# Editing a minibinder against a Planctomycetota serine protease

The target is a serine protease from a Planctomycetota bacterium.

Target sequence: MNHLDAISAACGVLVDPDLNGPFRHRATAWQAAPGEWVTVWSDETPPGPHCQLIIAHSGAVSAISHWESEGPIAGFHADSAATSLPIAENELHKRQQVICVGYPSVIDHPAFSIHRGSLTPERYHPYLCPWIIRGHVALFSAEQAWLAGAGYHGMVGSPVVNHEGAVLGMLLDDQPAEPHVPPLSPFLRVTQ

Starting binder sequence: RLKRLILKIMKRYLKEGKVNKEYLKYFSKRLGFSEEEIEEMAKIVKKLTDEEADEYMEKVFESR

Modelled complex:
């Protein structure tokens, strides 16, 4: 399995099925140990009882349980993906080459014209598009860093990994789009 | 943050008695406890209430 396949095989997408409102693509999550998933969750409340994980590689749909949070970082239990990602042990360095793998929300994208009225996690899975951002660490502080590369709507929680495939951090929500500003994508550091 | 999240997860596993060899290595590597220390923590945590276990594990983690 090549490096990118191993990273993608460890990822999934948190979705809210449309029971009484629109289907929502909430976040990208990644497996840190079999059955133990990590994401970024900016909402003050945990996911509702209908939130589910789509394991991106297999398309399996899993219930989630045992939601725990620590600031913006959340962990939960769900069915296991084929691979898990290690957590990087080394310090972050400016210009360090990184890869981010995640799943942008395609729900409102005109090229993908998704009919939301009866959308389910199983029906949404074929529209998941893995996005790979290759870039470098442009700058960082104690808790946050910025990837020199384009930010993509819906990729919150996506793992940012070093050349060994070990997680350095997770994408945060997009920066405001400015037409003449170079793209810097903020990510939350999970290492020192 | 991430270490504190993993500590919460470890507490759950220790209370439930579901710690196998792979999870011993995972918790040991991430939190800096030896596998023997984790096994001793499991014996103690099983005897505690949820609130007592939270306090115990926080104290142990902060002492490092």
């Amino acid at each position: 399995m090549n490096h990118l396949d191993a990273i993608s095989a460890a990822c999934g997408v948190l979705v809210d099925p449309d029971l009484n409102g629109p289907f929502r693509h909430r976040a990208t999550a990644w497996q840190a140990a079999p059955g133990e998933w990590v994401t970024v969750w900016s909402d003050e409340t945990p996911p509702g009882p209908h939130c589910q994980l789509i394991i991106a590689h297999s398309g399996a749909v899993s219930a989630i349980s045992h939601w725990e949070s620590e600031g913006p970082i959340a962990g939960f239990h769900a069915d296991s993906a084929a691979t898990s990602l290690p957590i990087a042990e080394n310090e972050l360095h400016k210009r360090q080459q990184v890869i981010c793998v995640g799943y942008p929300s395609v729900i409102d994208h005109p090229a993908f014209s998704i009919h939301r009225g009866s959308l389910t996690p199983e029906r949404y899975h074929p529209y998941l598009c893995p996005w790979i951002i290759r870039g470098h660490v442009a700058l960082f502080s104690a808790e946050q860093a910025w990837l020199a590369g384009a930010g993509y709507h819906g990729m919150v929680g996506s793992p940012v990994v070093n050349h060994e495939g070990a997680v350095l951090g997770m994408l945060l929500d997009d920066q405001p789009a400015e037409p003449h500003v170079p793209p810097l994508s903020p990510f939350l550091r999970v290492t020192q | 943050r991430l270490k504190r999240l993993i500590l919460k997860i470890m507490k759950r596993y220790l209370k439930e008695g579901k710690v196998n060899k792979e999870y011993l290595k995972y918790f040991s590597k991430r939190l800096g406890f030896s596998e023997e220390e984790i096994e001793e923590m499991a014996k103690i945590v099983k005897k505690l209430t949820d609130e007592e276990a939270d306090e115990y594990m926080e104290k142990v983690f902060e002492s490092r």

All structures and binding effects described here are predicted by computer, and none has been measured in a laboratory.

## 1. Arg1Met

Arg1Met ranks higher than the starting design and becomes the template, the best design so far and the base for further edits. The starting binder has no reliable placement on the target. Now it settles into position, with Met1, in the loop at its tip, resting against the target's Glu70, Pro72, Ile73 and Leu188. This patch is mostly nonpolar, so it probably suits methionine's flexible, oily side chain better than a charged arginine.

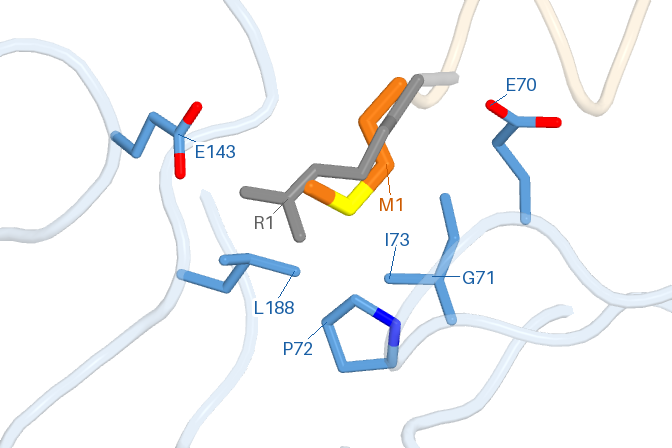
Arg1Met near target Glu70, Pro72, Ile73 and Leu188, with the old side chain gray, the new one orange and the target's residues blue. The close-ups each come from a single predicted structure, whose polar contacts are dashed; the discussion ignores those that don't recur across predictions.

## 2. Leu2Val

With Leu2Val, predicted affinity falls sharply. In the template, Leu2 on the first helix nestles against the target's Ile73, Ile87 and Val190, but the edited binder cannot be placed with confidence. Valine is also hydrophobic, yet it is shorter and less comfortable in a helix, so it may fail to reach across this patch.

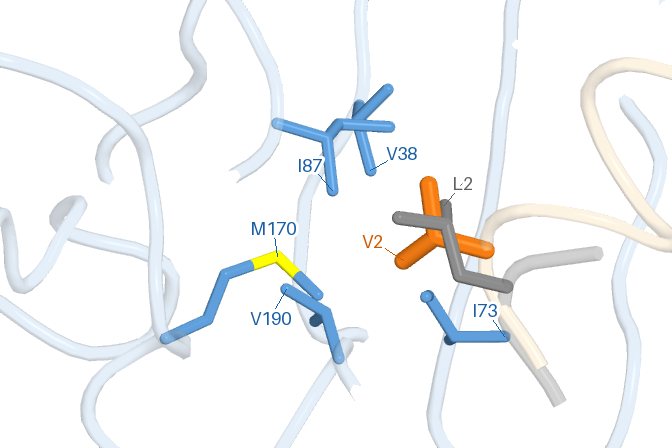
Leu2Val beside target Val38, Ile73, Ile87 and Val190.

## 3. Leu5His

Leu5His ranks far below the template. The binder's Leu5 lies across target strands, touching Glu68, Ser69, Glu70, Ile73, Ala74 and Gly75. Small residues such as alanine and glycine let a leucine come close to the backbone. Histidine's rigid, polar ring probably fits this surface poorly, and no convincing complex emerges.

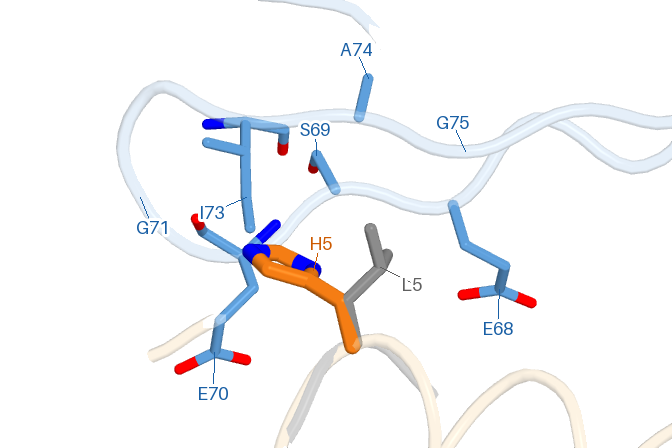
Leu5His laid onto the template's pose, near target Glu68, Ile73, Ala74 and Gly75.

## 4. Glu22Ser

Glu22Ser brings a large fall in predicted affinity. Glu22, on the binder's second helix, only grazes the target's Pro34, yet with serine the whole binder's position becomes uncertain. So faint a contact does not explain the loss, though serine's weaker preference for helices may contribute.

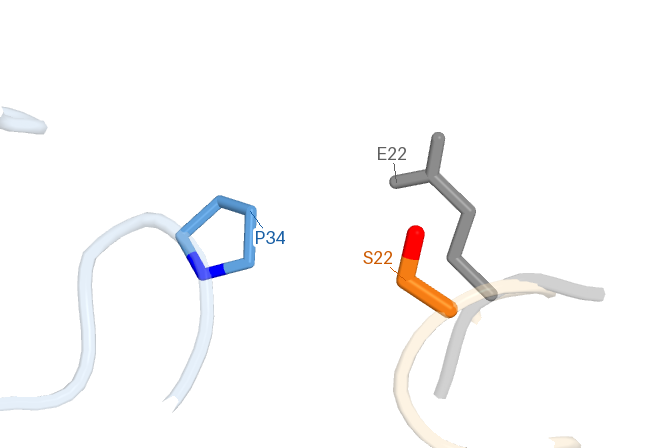
Glu22Ser laid onto the template's pose, beside target Pro34.

## 5. Arg12Tyr

Predicted affinity drops steeply with Arg12Tyr. Arg12, on the binder's first helix, forms a salt bridge with the target's Glu36 and leans on its His66. Tyrosine offers bulk but no positive charge, and losing that pairing is a likely reason the design no longer docks reliably.

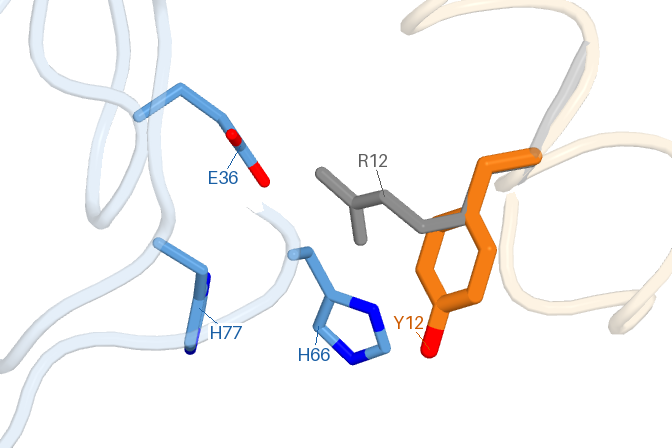
Arg12Tyr laid onto the template's pose, with target Glu36, His66 and His77.

## 6. Glu22Phe

The Glu22Phe design ranks much lower than the template. An aromatic ring could in principle build on the light contact with the target's Pro34, but the binder instead loses its defined placement. Both a small polar residue and a large hydrophobic one fare badly here, which suggests that glutamate's charge or its support of the helix matters.

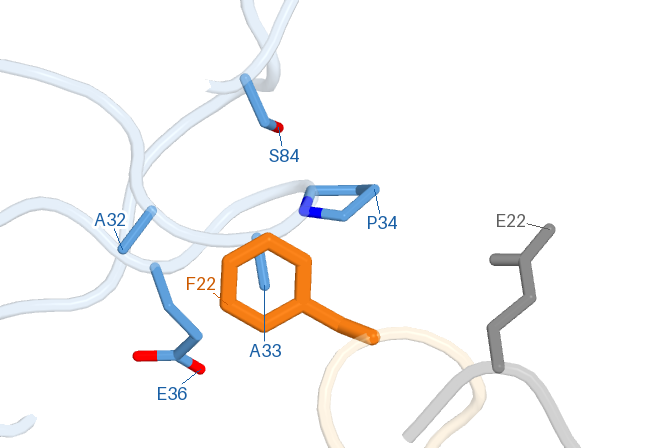
Glu22Phe laid onto the template's pose, near target Ala33, Pro34 and Glu36.

## 7. Ile9His

Ile9His sends predicted affinity far down. Ile9, on the binder's first helix, presses against the target's Glu36, whereas the histidine design has no dependable interface. A polar residue might seem a natural neighbor for glutamate, but the fit here may depend on isoleucine's shape and nonpolar surface.

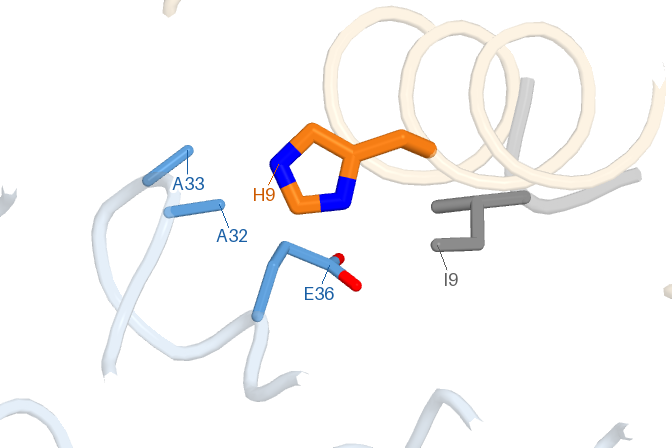
Ile9His beside target Ala32, Ala33 and Glu36.

## 8. Arg4Leu

Arg4Leu ranks far lower, so the template still carries only Arg1Met. Arg4, on the binder's first helix, lies against the target's Glu70, and with leucine no clear binding arrangement appears. Although the template shows no salt bridge here, a long, positive side chain plausibly complements this acidic stretch better than leucine does.

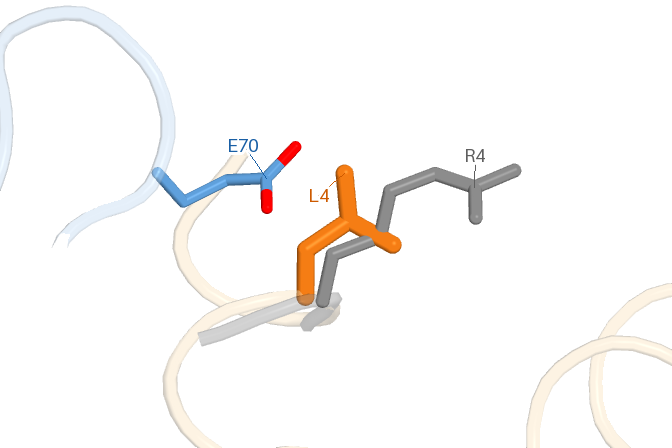
Arg4Leu laid onto the template's pose, next to target Glu70.

## 9. Arg30Gln

With Arg30Gln, predicted affinity rises sharply, and the design becomes the template. Arg30, on the binder's second helix, sits against the target's Ile87 and donates a hydrogen bond to its backbone. Gln30 merely brushes that residue, while the binder's Leu5 gains contact with the target's Val38.

Giving up a hydrogen bond can therefore accompany a large gain. The shorter, neutral glutamine may let the first helix seat itself better, though the contacts alone do not account for the size of the effect.

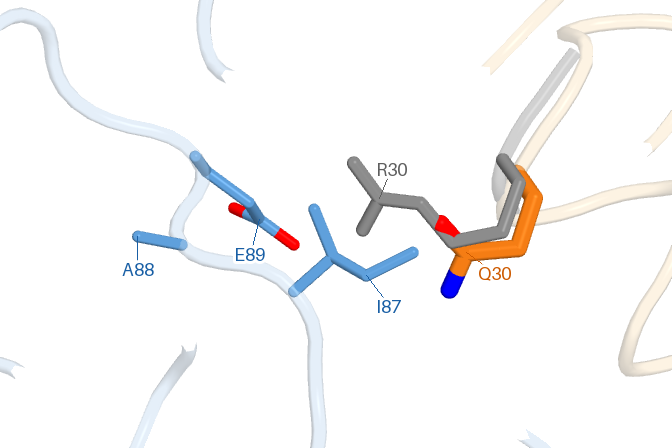
Arg30Gln near target Ile87, Ala88 and Glu89.

## 10. Met1Lys

Met1Lys ranks lower than the new template. Where Met1 fits against the target's Glu70, Pro72 and Ile73, lysine only skims Glu70, Ile73 and Gln192. The binder's Leu5 also loses target Val38, Glu70 and Ile73. It picks up target Ser69, and binder Gln30 closes on target Ile87, but these do not compensate. Arginine and lysine both trail methionine at this position, supporting a preference for an uncharged, hydrophobic side chain.

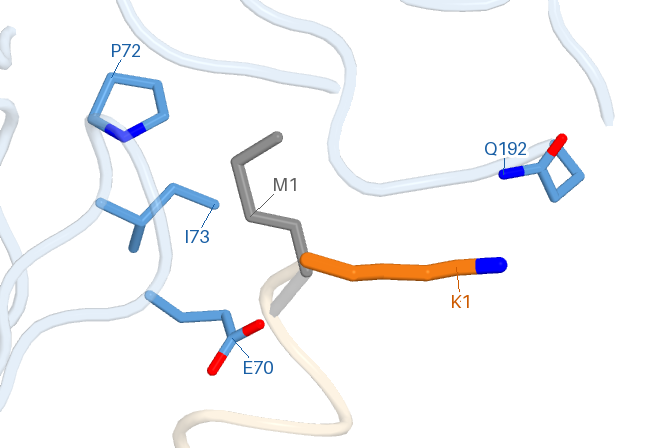
Met1Lys among target Glu70, Pro72, Ile73 and Gln192.

## 11. Lys3Pro + Lys8Tyr

Lys3Pro + Lys8Tyr causes a steep fall in predicted affinity, and the binder's placement becomes unreliable. On its first helix, Lys3 has no lasting target contact, while Lys8 touches the target's Glu68, hydrogen bonds to the backbone of Ser69 and forms a salt bridge with Glu70. Tyrosine cannot keep that salt bridge, and proline may distort the helix. Either edit, or both, could be responsible.

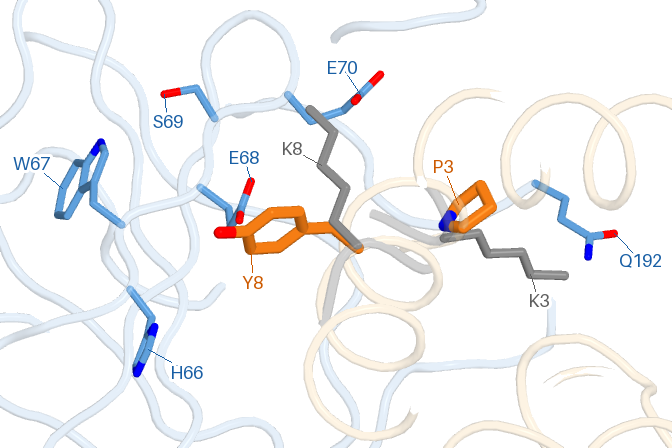
Lys3Pro + Lys8Tyr laid onto the template's pose, with target Glu68, Ser69, Glu70 and Gln192.

## 12. Tyr26Phe

Tyr26Phe raises predicted affinity and is carried forward. On the binder's second helix, Tyr26 contacts the target's Ala33, whereas Phe26 covers both Ala32 and Ala33. The binder's Gln30 also comes to rest on the target's Ile87. Removing the hydroxyl leaves a wholly nonpolar ring, which is probably a better match for the alanines.

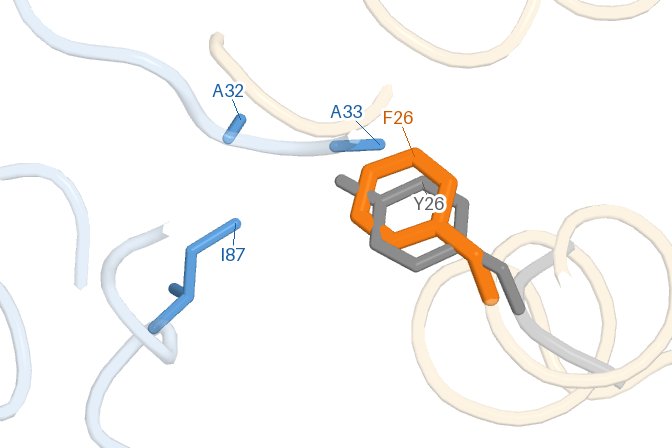
Tyr26Phe beside target Ala32, Ala33 and Ile87.

## 13. Tyr23Met + Ala42Gly

Tyr23Met + Ala42Gly ranks higher, and both edits join the template. Tyr23, on the binder's second helix, touches the target's Ala33 and hydrogen bonds to the backbone of Pro34. Met23 keeps only the Ala33 contact. Position 42, on the binder's third helix, has no consistent target contact before or after. Flexible methionine may fit the surface more easily, but neither edit is tested alone, so the credit cannot be assigned.

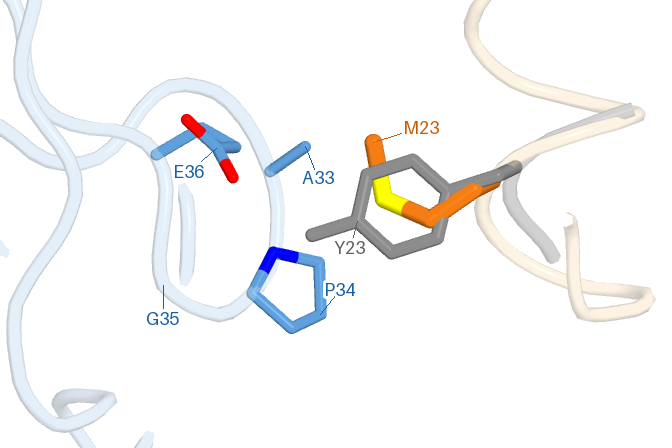
Tyr23Met near target Ala33, Pro34, Gly35 and Glu36.

## 14. Ile9Arg

Predicted affinity falls a long way with Ile9Arg. The binder's Ile9 still rests on the target's Glu36, so arginine might be expected to add a salt bridge, but the design finds no settled position. Together with the histidine result, this suggests that the site needs compact, nonpolar packing despite the nearby charge.

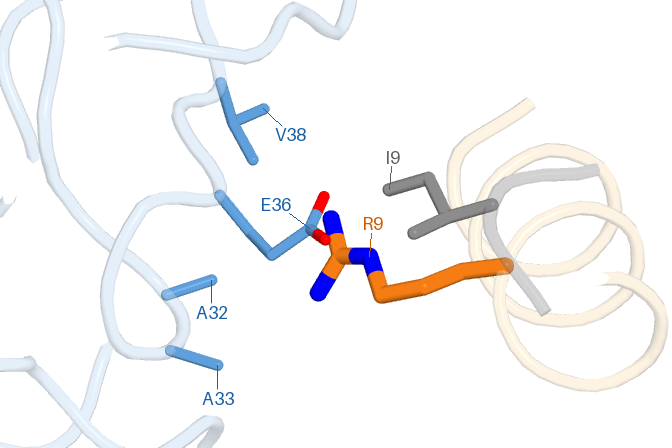
Ile9Arg among target Ala32, Ala33, Glu36 and Val38.

## 15. Phe26Tyr

Phe26Tyr ranks lower, and the template keeps phenylalanine. This time both rings reach the target's Ala32 and Ala33, so touching Ala32 is unlikely to explain phenylalanine's advantage. The contact that disappears is between binder Gln30 and target Ile87. In both comparisons it goes with phenylalanine, hinting that the hydroxyl alters how the second helix sits.

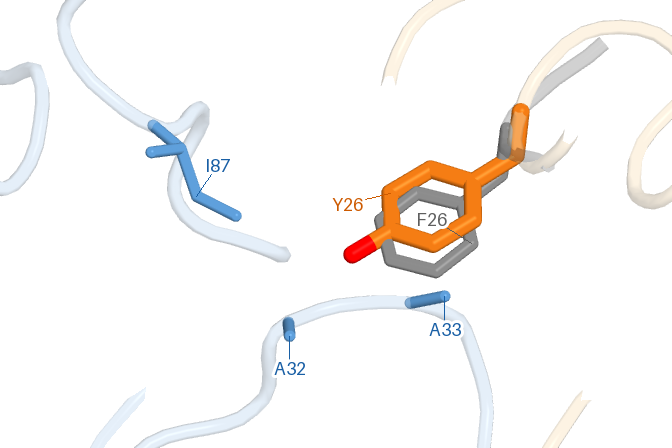
Phe26Tyr beside target Ala32, Ala33 and Ile87.

## What this target wants from a binder

The best design is number 13, which carries Arg1Met + Tyr23Met + Tyr26Phe + Arg30Gln + Ala42Gly. It ranks far above the start and has a confidently predicted interface.

Final binder sequence: MLKRLILKIMKRYLKEGKVNKEMLKFFSKQLGFSEEEIEEMGKIVKKLTDEEADEYMEKVFESR

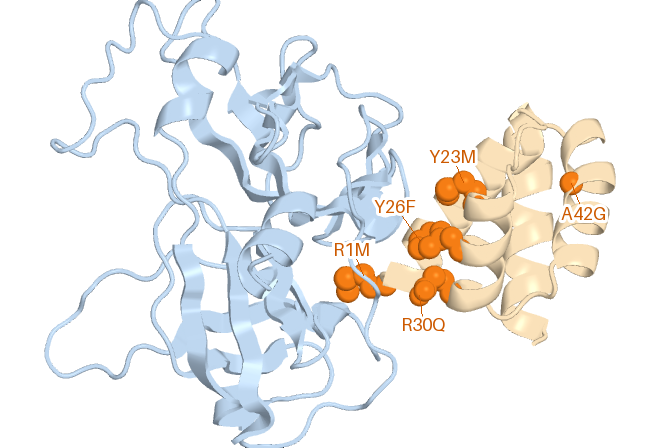
The whole final complex, with the target pale blue, the binder pale orange and the side chains that differ from the start as orange spheres.

The predictions favor a hydrophobic anchor at the beginning of the binder. Met1, Leu2 and Leu5 gather around the target's Ile73 and between them reach its Val38, Pro72, Ile87, Leu188 and Val190. Positive side chains flank this anchor: Arg4 and Lys8 face the target's Glu70, and Arg12 pairs with its Glu36. That same glutamate meets the binder's nonpolar Ile9 and hydrogen bonds to its Tyr13, a position left untested.

On the second helix, the predictions favor Phe26 over the target's Ala32 and Ala33, and glutamine rather than arginine at position 30, beside target Ile87. Glu22 is worth keeping next to target Pro34. The binder's Met23 also touches target Ala33, and its Lys29 forms a salt bridge with target Glu89, though their individual contributions are unknown.

The changes that lower predicted affinity, and so are best avoided, are a positive charge at binder position 1, a shorter side chain at 2, histidine at 5, histidine or arginine at 9, serine or phenylalanine at 22, and a ring hydroxyl at 26. Trading the first helix's target-facing positive charges for leucine or tyrosine is also disfavored, although the evidence for Lys8 comes only from a paired edit.